Designing a minibinder against E. coli glucose-specific EIIA

The binder covers a patch of exposed phenylalanines and leucines, bordered by polar and acidic side chains, on the glucose-specific EIIA component of the Escherichia coli phosphotransferase system. It is a 68-residue minibinder that lays its first helix across the hydrophobic centre and its second along the rim.

Target sequence: MLHFITAKRQPAQGAPQEKTPEVITPPEQGGICSPMTGEIVPLIHVADTTFASGLLGKGIAILPSVGEVRSPVAGRIASLFATLHAIGIESDDGVEILIHVGIDTVKLDGKFFSAHVNVGDKVNTGDWLISFDIPAIREAGFDLTTPVLISNSDDFTDVLPHGTAQISAGEPLLSIIR

Starting binder: QNYSDVEIFFFLMNVAMKLKDPETSLRKLKKIKELFEERYGDYDDEDSRIFLEKIDEKIEEMKERAKQ

The predicted pose of the binder on its target:
Amino acid sequence: MLHFITAKRQPAQGAPQEKTPEVITPPEQGGICSPMTGEIVPLIHVADTTFASGLLGKGIAILPSVGEVRSPVAGRIASLFATLHAIGIESDDGVEILIHVGIDTVKLDGKFFSAHVNVGDKVNTGDWLISFDIPAIREAGFDLTTPVLISNSDDFTDVLPHGTAQISAGEPLLSIIR
Amino acid sequence: QNYSDVEIFFFLMNVAMKLKDPETSLRKLKKIKELFEERYGDYDDEDSRIFLEKIDEKIEEMKERAKQ
């Protein structure tokens, strides 16, 4: 009855209602919100075949313009990499999300990254997870293109990106087709 | 001075073990191993050996689950 993928979201998506920027939250439950503000980059264009192949999960990448990672969902922190450049979240409805800030940034050994959460913490959409220093990381010679992967995408029918060239943290990023 | 991002591969291995369909899990585990070997196959560090031992163990475990 209420299981149509787009029936309820179409009126809220792009609705004429003015956006109050009070909270960067998803309009409804079930969506995957952008964890970053920046430029959308198709996953196949990422300069690392580990991510570009899609074998580690369907998804998209973001070239960030703001040095913050915010939770894409309500859920729990499933993993936080020792070098703080990558974080895994499990949503309340069973979606596994991996956010890997930049390419080869493990080599920074945690430099220029700070975490604001711990493994096991409950989070809401928009909660601040990781901060990082964009100018310093670029000066060190690293690509900040950031894969956002649905690690268990094989359990779903599809993962569909919401297409724009620019996105703000908290805006809809991916739809899970169950 | 070669750095492997072994943590991402352990993370993905764990996610693959939780997938609903054992046949899909098995295919995914094999692809994860292939990707790891392609990227880090000439590494001979302790973390790489531990990962390869563990993923082989999980592949065998999933083969048994796929048989019922």
């Amino acid at each position: 009855m209420l299981h149509f993928i787009t029936a309820k979201r179409q009126p809220a998506q792009g609705a004429p209602q003015e956006k109050t920027p009070e909270v960067i939250t998803p309009p409804e439950q079930g969506g995957i919100c952008s964890p970053m503000t920046g430029e959308i980059v198709p996953l196949i264009h990422v300069a690392d075949t580990t991510f570009a192949s899609g074998l580690l999960g369907k998804g998209i990448a973001i070239l960030p313009s703001v040095g913050e990672v915010r939770s894409p969902v309500a859920g729990r922190i499933a993993s936080l990499f020792a070098t703080l450049h990558a974080i895994g979240i499990e949503s309340d409805d069973g979606v596994e999300i991996l956010i890997h800030v930049g390419i080869d940034t493990v080599k920074l050994d945690g430099k220029f990254f700070s975490a604001h959460v711990n493994v096991g913490d409950k989070v809401n959409t928009g909660d601040w997870l990781i901060s990082f220093d964009i100018p310093a990381i670029r000066e060190a010679g690293f690509d900040l293109t950031t894969p956002v992967l649905i690690s268990n995408s094989d359990d779903f029918t599809d993962v569909l990106p919401h297409g724009t060239a620019q996105i703000s943290a908290g805006e809809p990023l991916l739809s899970i087709i169950r | 001075q070669n750095y492997s991002d072994v943590e991402i591969f352990f993370f993905l291995m764990n996610v693959a073990m939780k997938l609903k369909d054992p046949e899909t899990s098995l295919r995914k585990l094999k692809k994860i191993k292939e990707l790891f070997e392609e990227r880090y196959g000439d590494y001979d560090d302790e973390d790489s050996r531990i990962f390869l031992e563990k993923i082989d163990e999980k592949i065998e475990e999933m083969k048994e689950r796929a048989k019922q």

Every structure here is a prediction, and every statement about binding is inferred from those models without any measurement. Replacements are always in the binder, and target residues are identified as such.

Step 1. R39E reverses a charge in helix 2, where the arginine forms a salt bridge with target D48 and a hydrogen bond with target T50. Predicted affinity is essentially unchanged, and the starting design stays. The glutamate only grazes target T50, so the salt bridge probably contributes little.

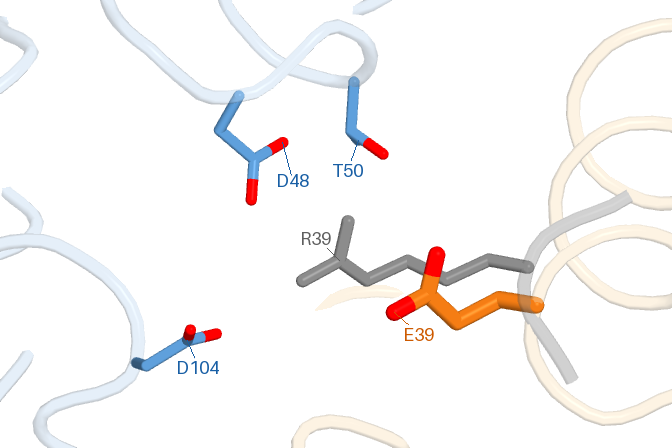
R39E beside target D48, T50 and D104, with the old side chain gray, the new one orange and target residues blue. Throughout, dashed lines are the polar contacts of just the one model drawn; a bond that most other predictions lack is treated as absent in the text.

Step 2. Y3E/F9T/L19K changes two residues with no steady target contact, along with L19, which rests on target N152, D154 and D155 from the loop after helix 1. Predicted affinity falls sharply. The binder can no longer be placed reliably, so no contacts are available to explain the loss.

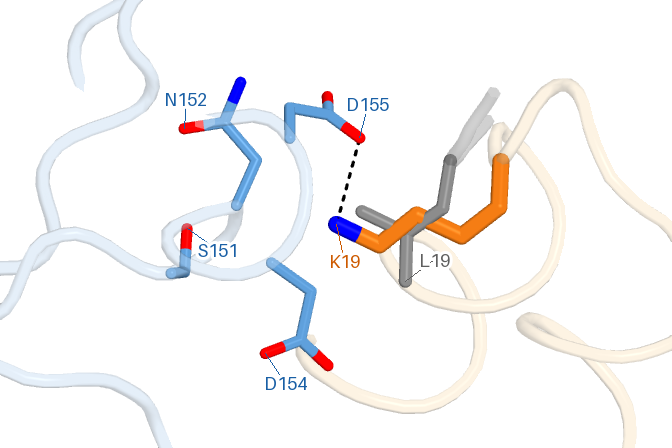
The L19K site with target S151, N152, D154 and D155.

Step 3. V15M lengthens a helix 1 side chain seated against target S151 and N152. Predicted affinity falls. Methionine keeps target S151 and reaches target E96 but leaves target N152, suggesting that the compact valine fits this spot better.

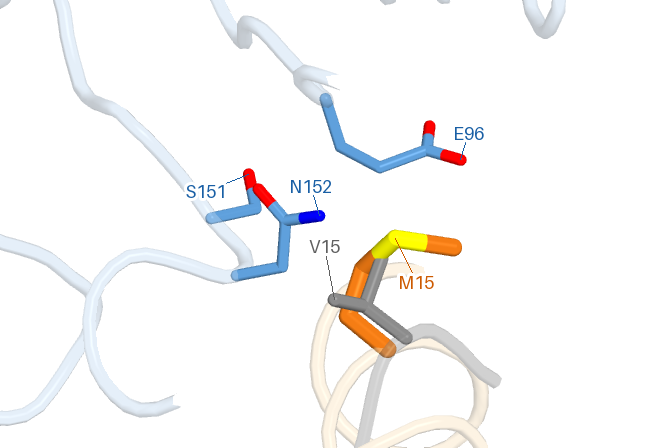
V15M with target E96, S151 and N152.

Step 4. In E7L/I8F/L19R, the loop leucine changes together with E7, which lies on target F81 and hydrogen-bonds to the backbone of target A82, and I8, which sits among target F51, F81 and L98. Predicted affinity falls, and the binder shifts. F8 finds aromatic neighbours and R19 pairs with target E96, but L7 makes no steady contact, and binder F11 and V15 both leave target S151. The new contacts apparently cannot make up for the original seating.

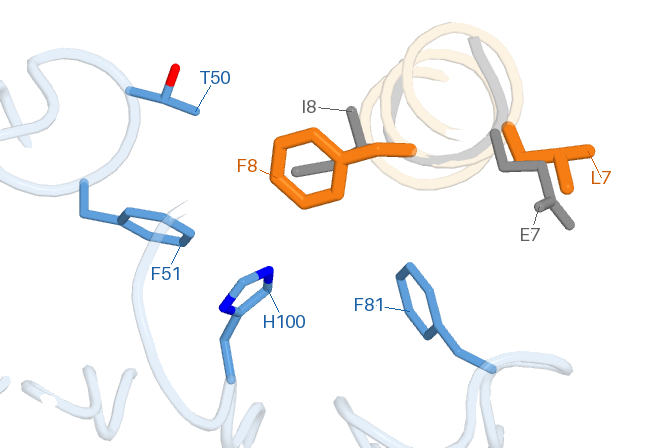
I8F and E7L with target T50, F51, F81 and H100, the old binder overlaid on the new pose.

Step 5. I8L/V15K/T24I alters I8 in the hydrophobic centre, V15 by target S151 and N152, and T24, which meets target D154 from helix 2. The result is a fall in predicted affinity. L8 stays on the patch, but I24 disengages, K15 pairs with target E96 in place of binder K18, and binder L19 loses target N152 and D155. The lysine may merely trade one salt bridge for another while disturbing the loop.

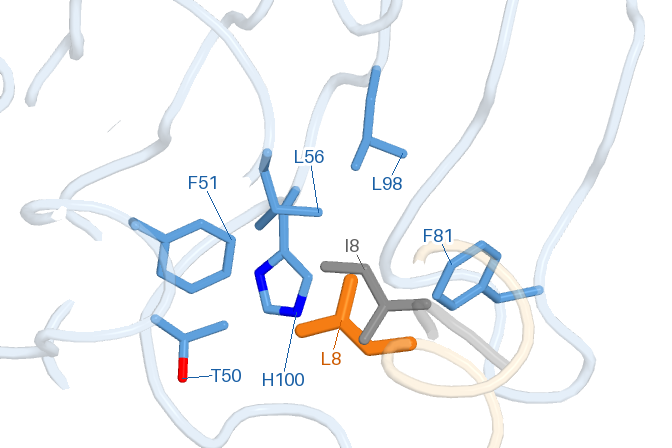
I8L with target T50, F51, L56, F81, L98 and H100.

Step 6. L12A trims a helix 1 leucine that leans on target L56. Predicted affinity holds level, and the replacement is not kept. Alanine hardly reaches target L56, while binder F9 settles onto target T50, which may compensate.

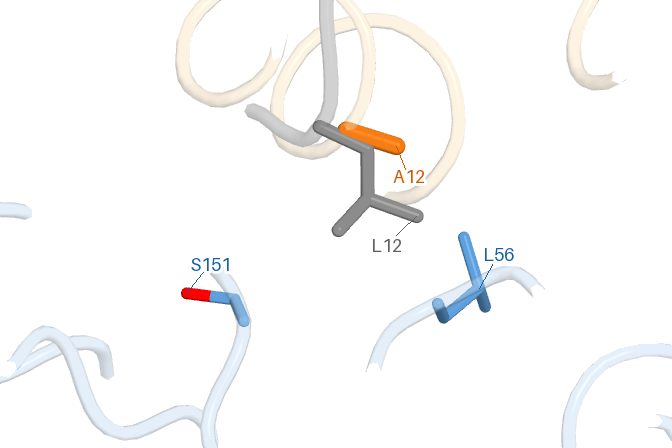
L12A with target L56 and S151.

Step 7. R39F puts an aromatic ring in place of the arginine bonded to target D48 and T50. There is no appreciable change in predicted affinity, so arginine stays. The ring lies against target T49, and modest packing seems to serve as well as polar bonds here.

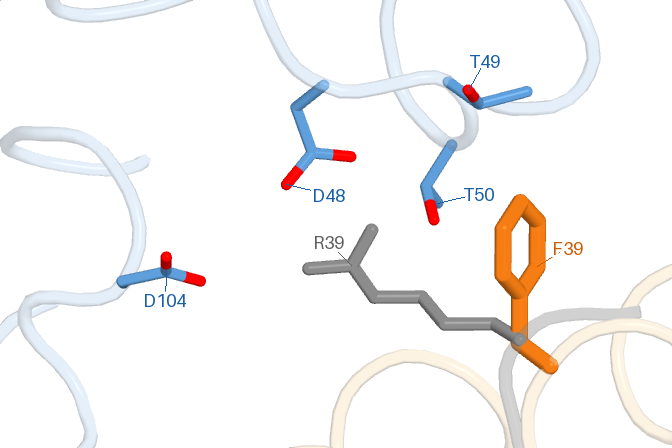
R39F with target D48, T49, T50 and D104.

Step 8. K28I/I32V/L35N reworks helix 2. K28 bonds to the backbone of target L55 and pairs with target D154, I32 has no steady partner, and L35 touches target T50. Predicted affinity falls steeply. I28 only brushes target D154, V32 skims target L55, and N35 rests on that same leucine. Losing the lysine's polar bonds is a plausible cause, though it is not tested alone.

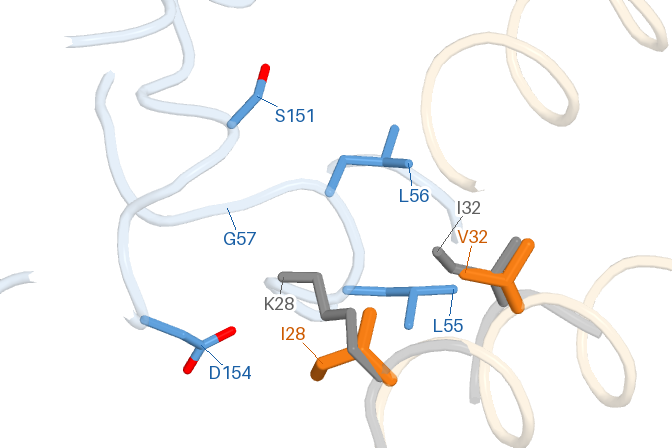
K28I and I32V with target L55, L56, G57, S151 and D154.

Step 9. F11W/K28L/I32P changes the same K28 and I32 and enlarges F11, which spreads from helix 1 over target S79, F81, G88, L98 and S151. A large fall in predicted affinity follows, with no dependable binding geometry. Proline could break helix 2, tryptophan could crowd the centre, and leucine cannot make the lysine's bonds, but these effects cannot be separated.

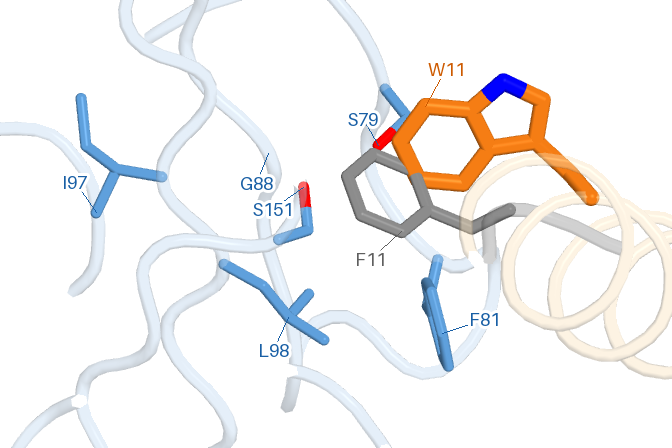
The F11W site with target S79, F81, G88, I97, L98 and S151.

Step 10. V15L adds a carbon to the side chain that meets target S151 and N152. Predicted affinity falls a long way. Leucine retains only target S151, and although binder F9 and L12 gain contacts, binder L19 comes off target N152, D154 and D155. As with methionine, extra length seems to fit poorly, here apparently lifting the neighbouring loop.

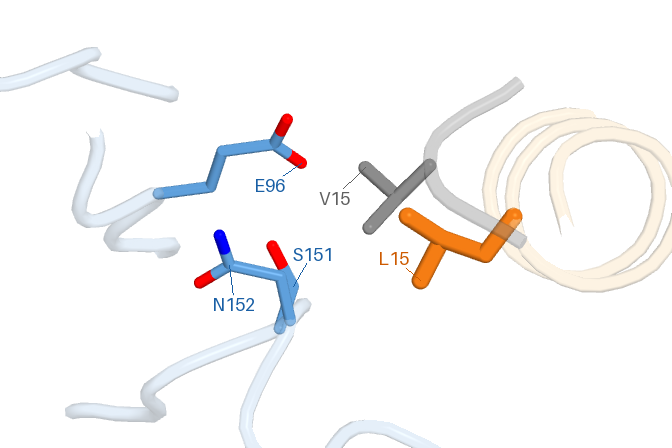
V15L with target E96, S151 and N152.

Step 11. R39H offers histidine in place of the arginine that engages target D48 and T50. Predicted affinity stays about where it is, and the starting design remains the best design so far. Histidine keeps only the hydrogen bond to target T50, further suggesting that the salt bridge is dispensable.

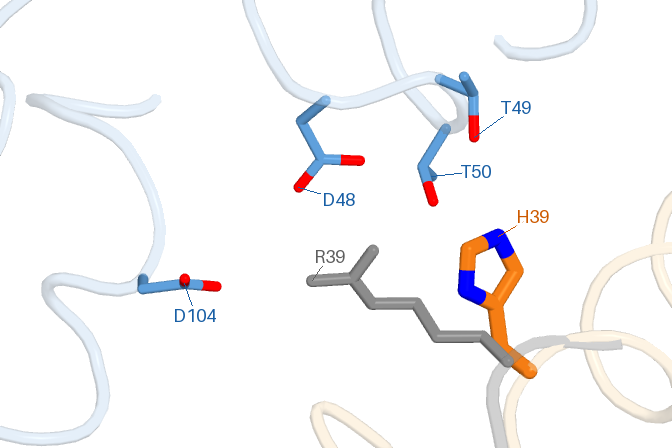
R39H with target D48, T49, T50 and D104.

Step 12. S4P/I8L/F9W replaces S4 in the N-terminal loop and F9 in helix 1, neither steadily in contact, plus I8 on target F51, F81 and L98. Predicted affinity rises, and this becomes the best design so far. L8 lies on target F51 and F81, W9 reaches target T50, and P4 stays clear of the target. The larger ring may add useful packing and proline may stiffen the loop, but the credit belongs to the set.

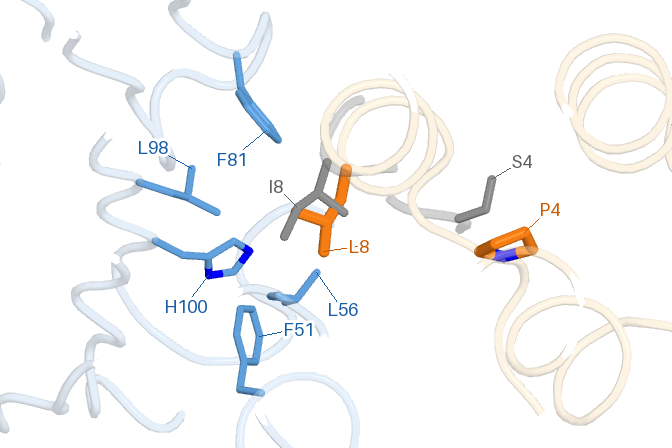
I8L and S4P with target F51, L56, F81, L98 and H100.

Step 13. E7V/L8W/V15T changes the helix 1 residues contacting target F81 and A82, target F51 and F81, and target S151 and N152, respectively. Against the best design so far, predicted affinity falls sharply. W8 touches more of the patch, but V7 lacks the backbone hydrogen bond and T15 keeps only target S151. Binder F11 also loses target S151, and binder L19 loses target D155, so the bulky indole may be prying the helix up.

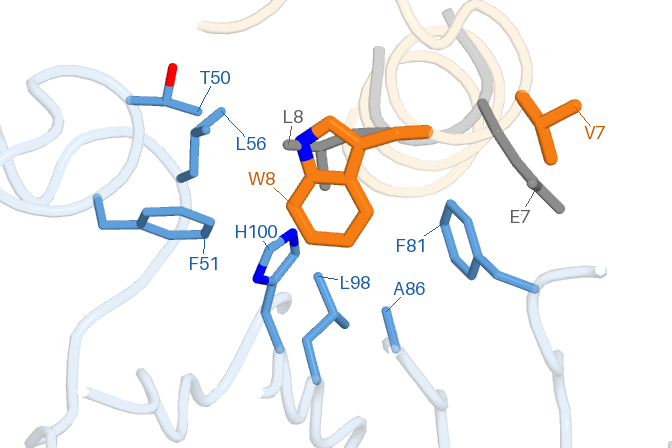
L8W and E7V with target T50, F51, L56, F81, A86, L98 and H100.

Step 14. F11Y adds a hydroxyl to the ring now resting on target F81, L98 and S151. Predicted affinity rises, and the tyrosine is carried forward. It preserves that packing and adds a hydrogen bond to target S151. Since this is the only replacement, the new bond is the likely reason.

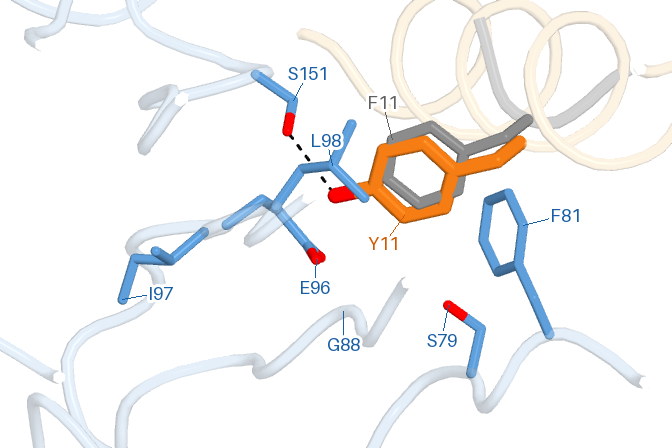
F11Y with target S79, F81, G88, E96, I97, L98 and S151.

Step 15. N2W/D5I/L12M changes two N-terminal loop residues and the leucine on target L56. In the best design so far, N2 hydrogen-bonds to target K107, while D5 bonds to target H85 and touches target V106. Predicted affinity scarcely moves, and the set is dropped. Both hydrogen bonds go and binder W9 leaves target T50, but M12 keeps its contact. New packing, by binder L8 on target L56 and binder I32 on target L55, may offset the losses.

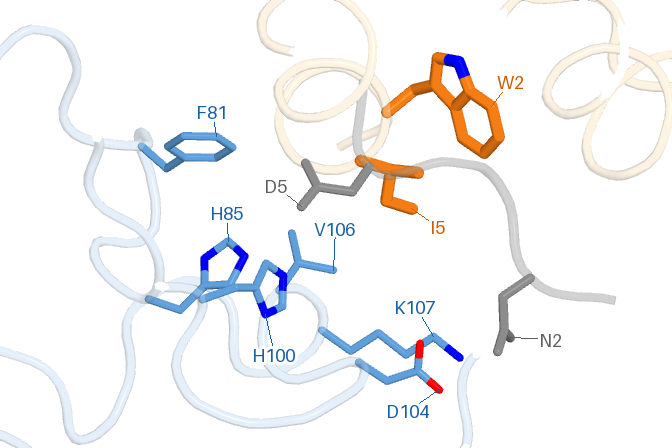
D5I and N2W with target F81, H85, H100, D104, V106 and K107.

Step 16. D5E/L12A/K31L lengthens the aspartate by target H85 and V106, trims the leucine on target L56, and replaces a helix 2 lysine that just grazes target L55. Predicted affinity rises, and all three are kept. E5 hydrogen-bonds to target H85 and H100, and L31 settles on target L55, as do binder K28 and W9, the latter leaving target T50. A12 hardly meets target L56, which binder L8 now covers. L12A alone is neutral in the starting design, so the longer acid and the new leucine are the likelier contributors.

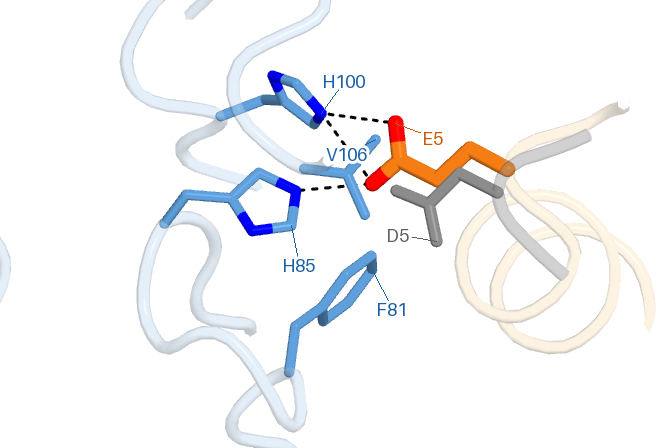
D5E with target F81, H85, H100 and V106.

The best design overall carries S4P/D5E/I8L/F9W/F11Y/L12A/K31L. Its interface is modelled with confidence, and its predicted affinity is far above that of the start.

Final binder: QNYPEVELWFYAMNVAMKLKDPETSLRKLKLIKELFEERYGDYDDEDSRIFLEKIDEKIEEMKERAKQ

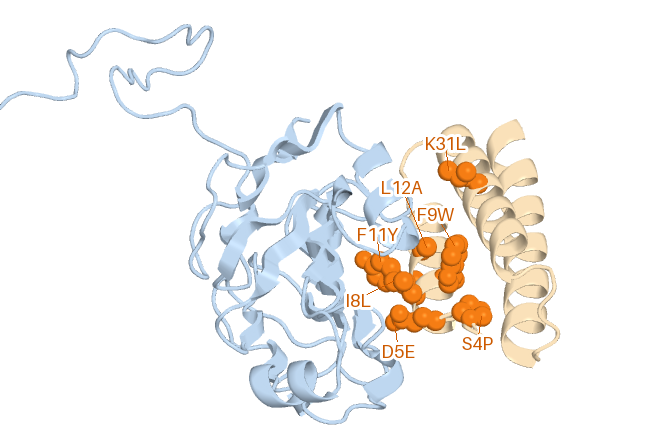
The final complex, with the target pale blue, the binder pale orange and side chains that differ from the start as orange spheres.

At the centre of this surface, the predictions favor leucine at binder position 8 against target F51, L56 and F81, and tyrosine at 11, covering target F81 and L98 while bonding to target S151. They favor a compact valine at 15, which appears to let binder L19 lie on target N152, D154 and D155. Positions 11 and 15 have the clearest support, because they are changed singly.

Around that centre, grouped replacements point to glutamate at 5 for target H85 and H100, glutamate at 7 for the backbone of target A82, lysine at 28 for target D154, and hydrophobic side chains at 9 and 31 around target L55. Binder positions 12 and 39 are tolerant. The predictions argue against longer side chains at 15 and, less directly, against aromatic bulk at 8, positive charge at 19 and giving up the polar bonds of binder E7 or K28.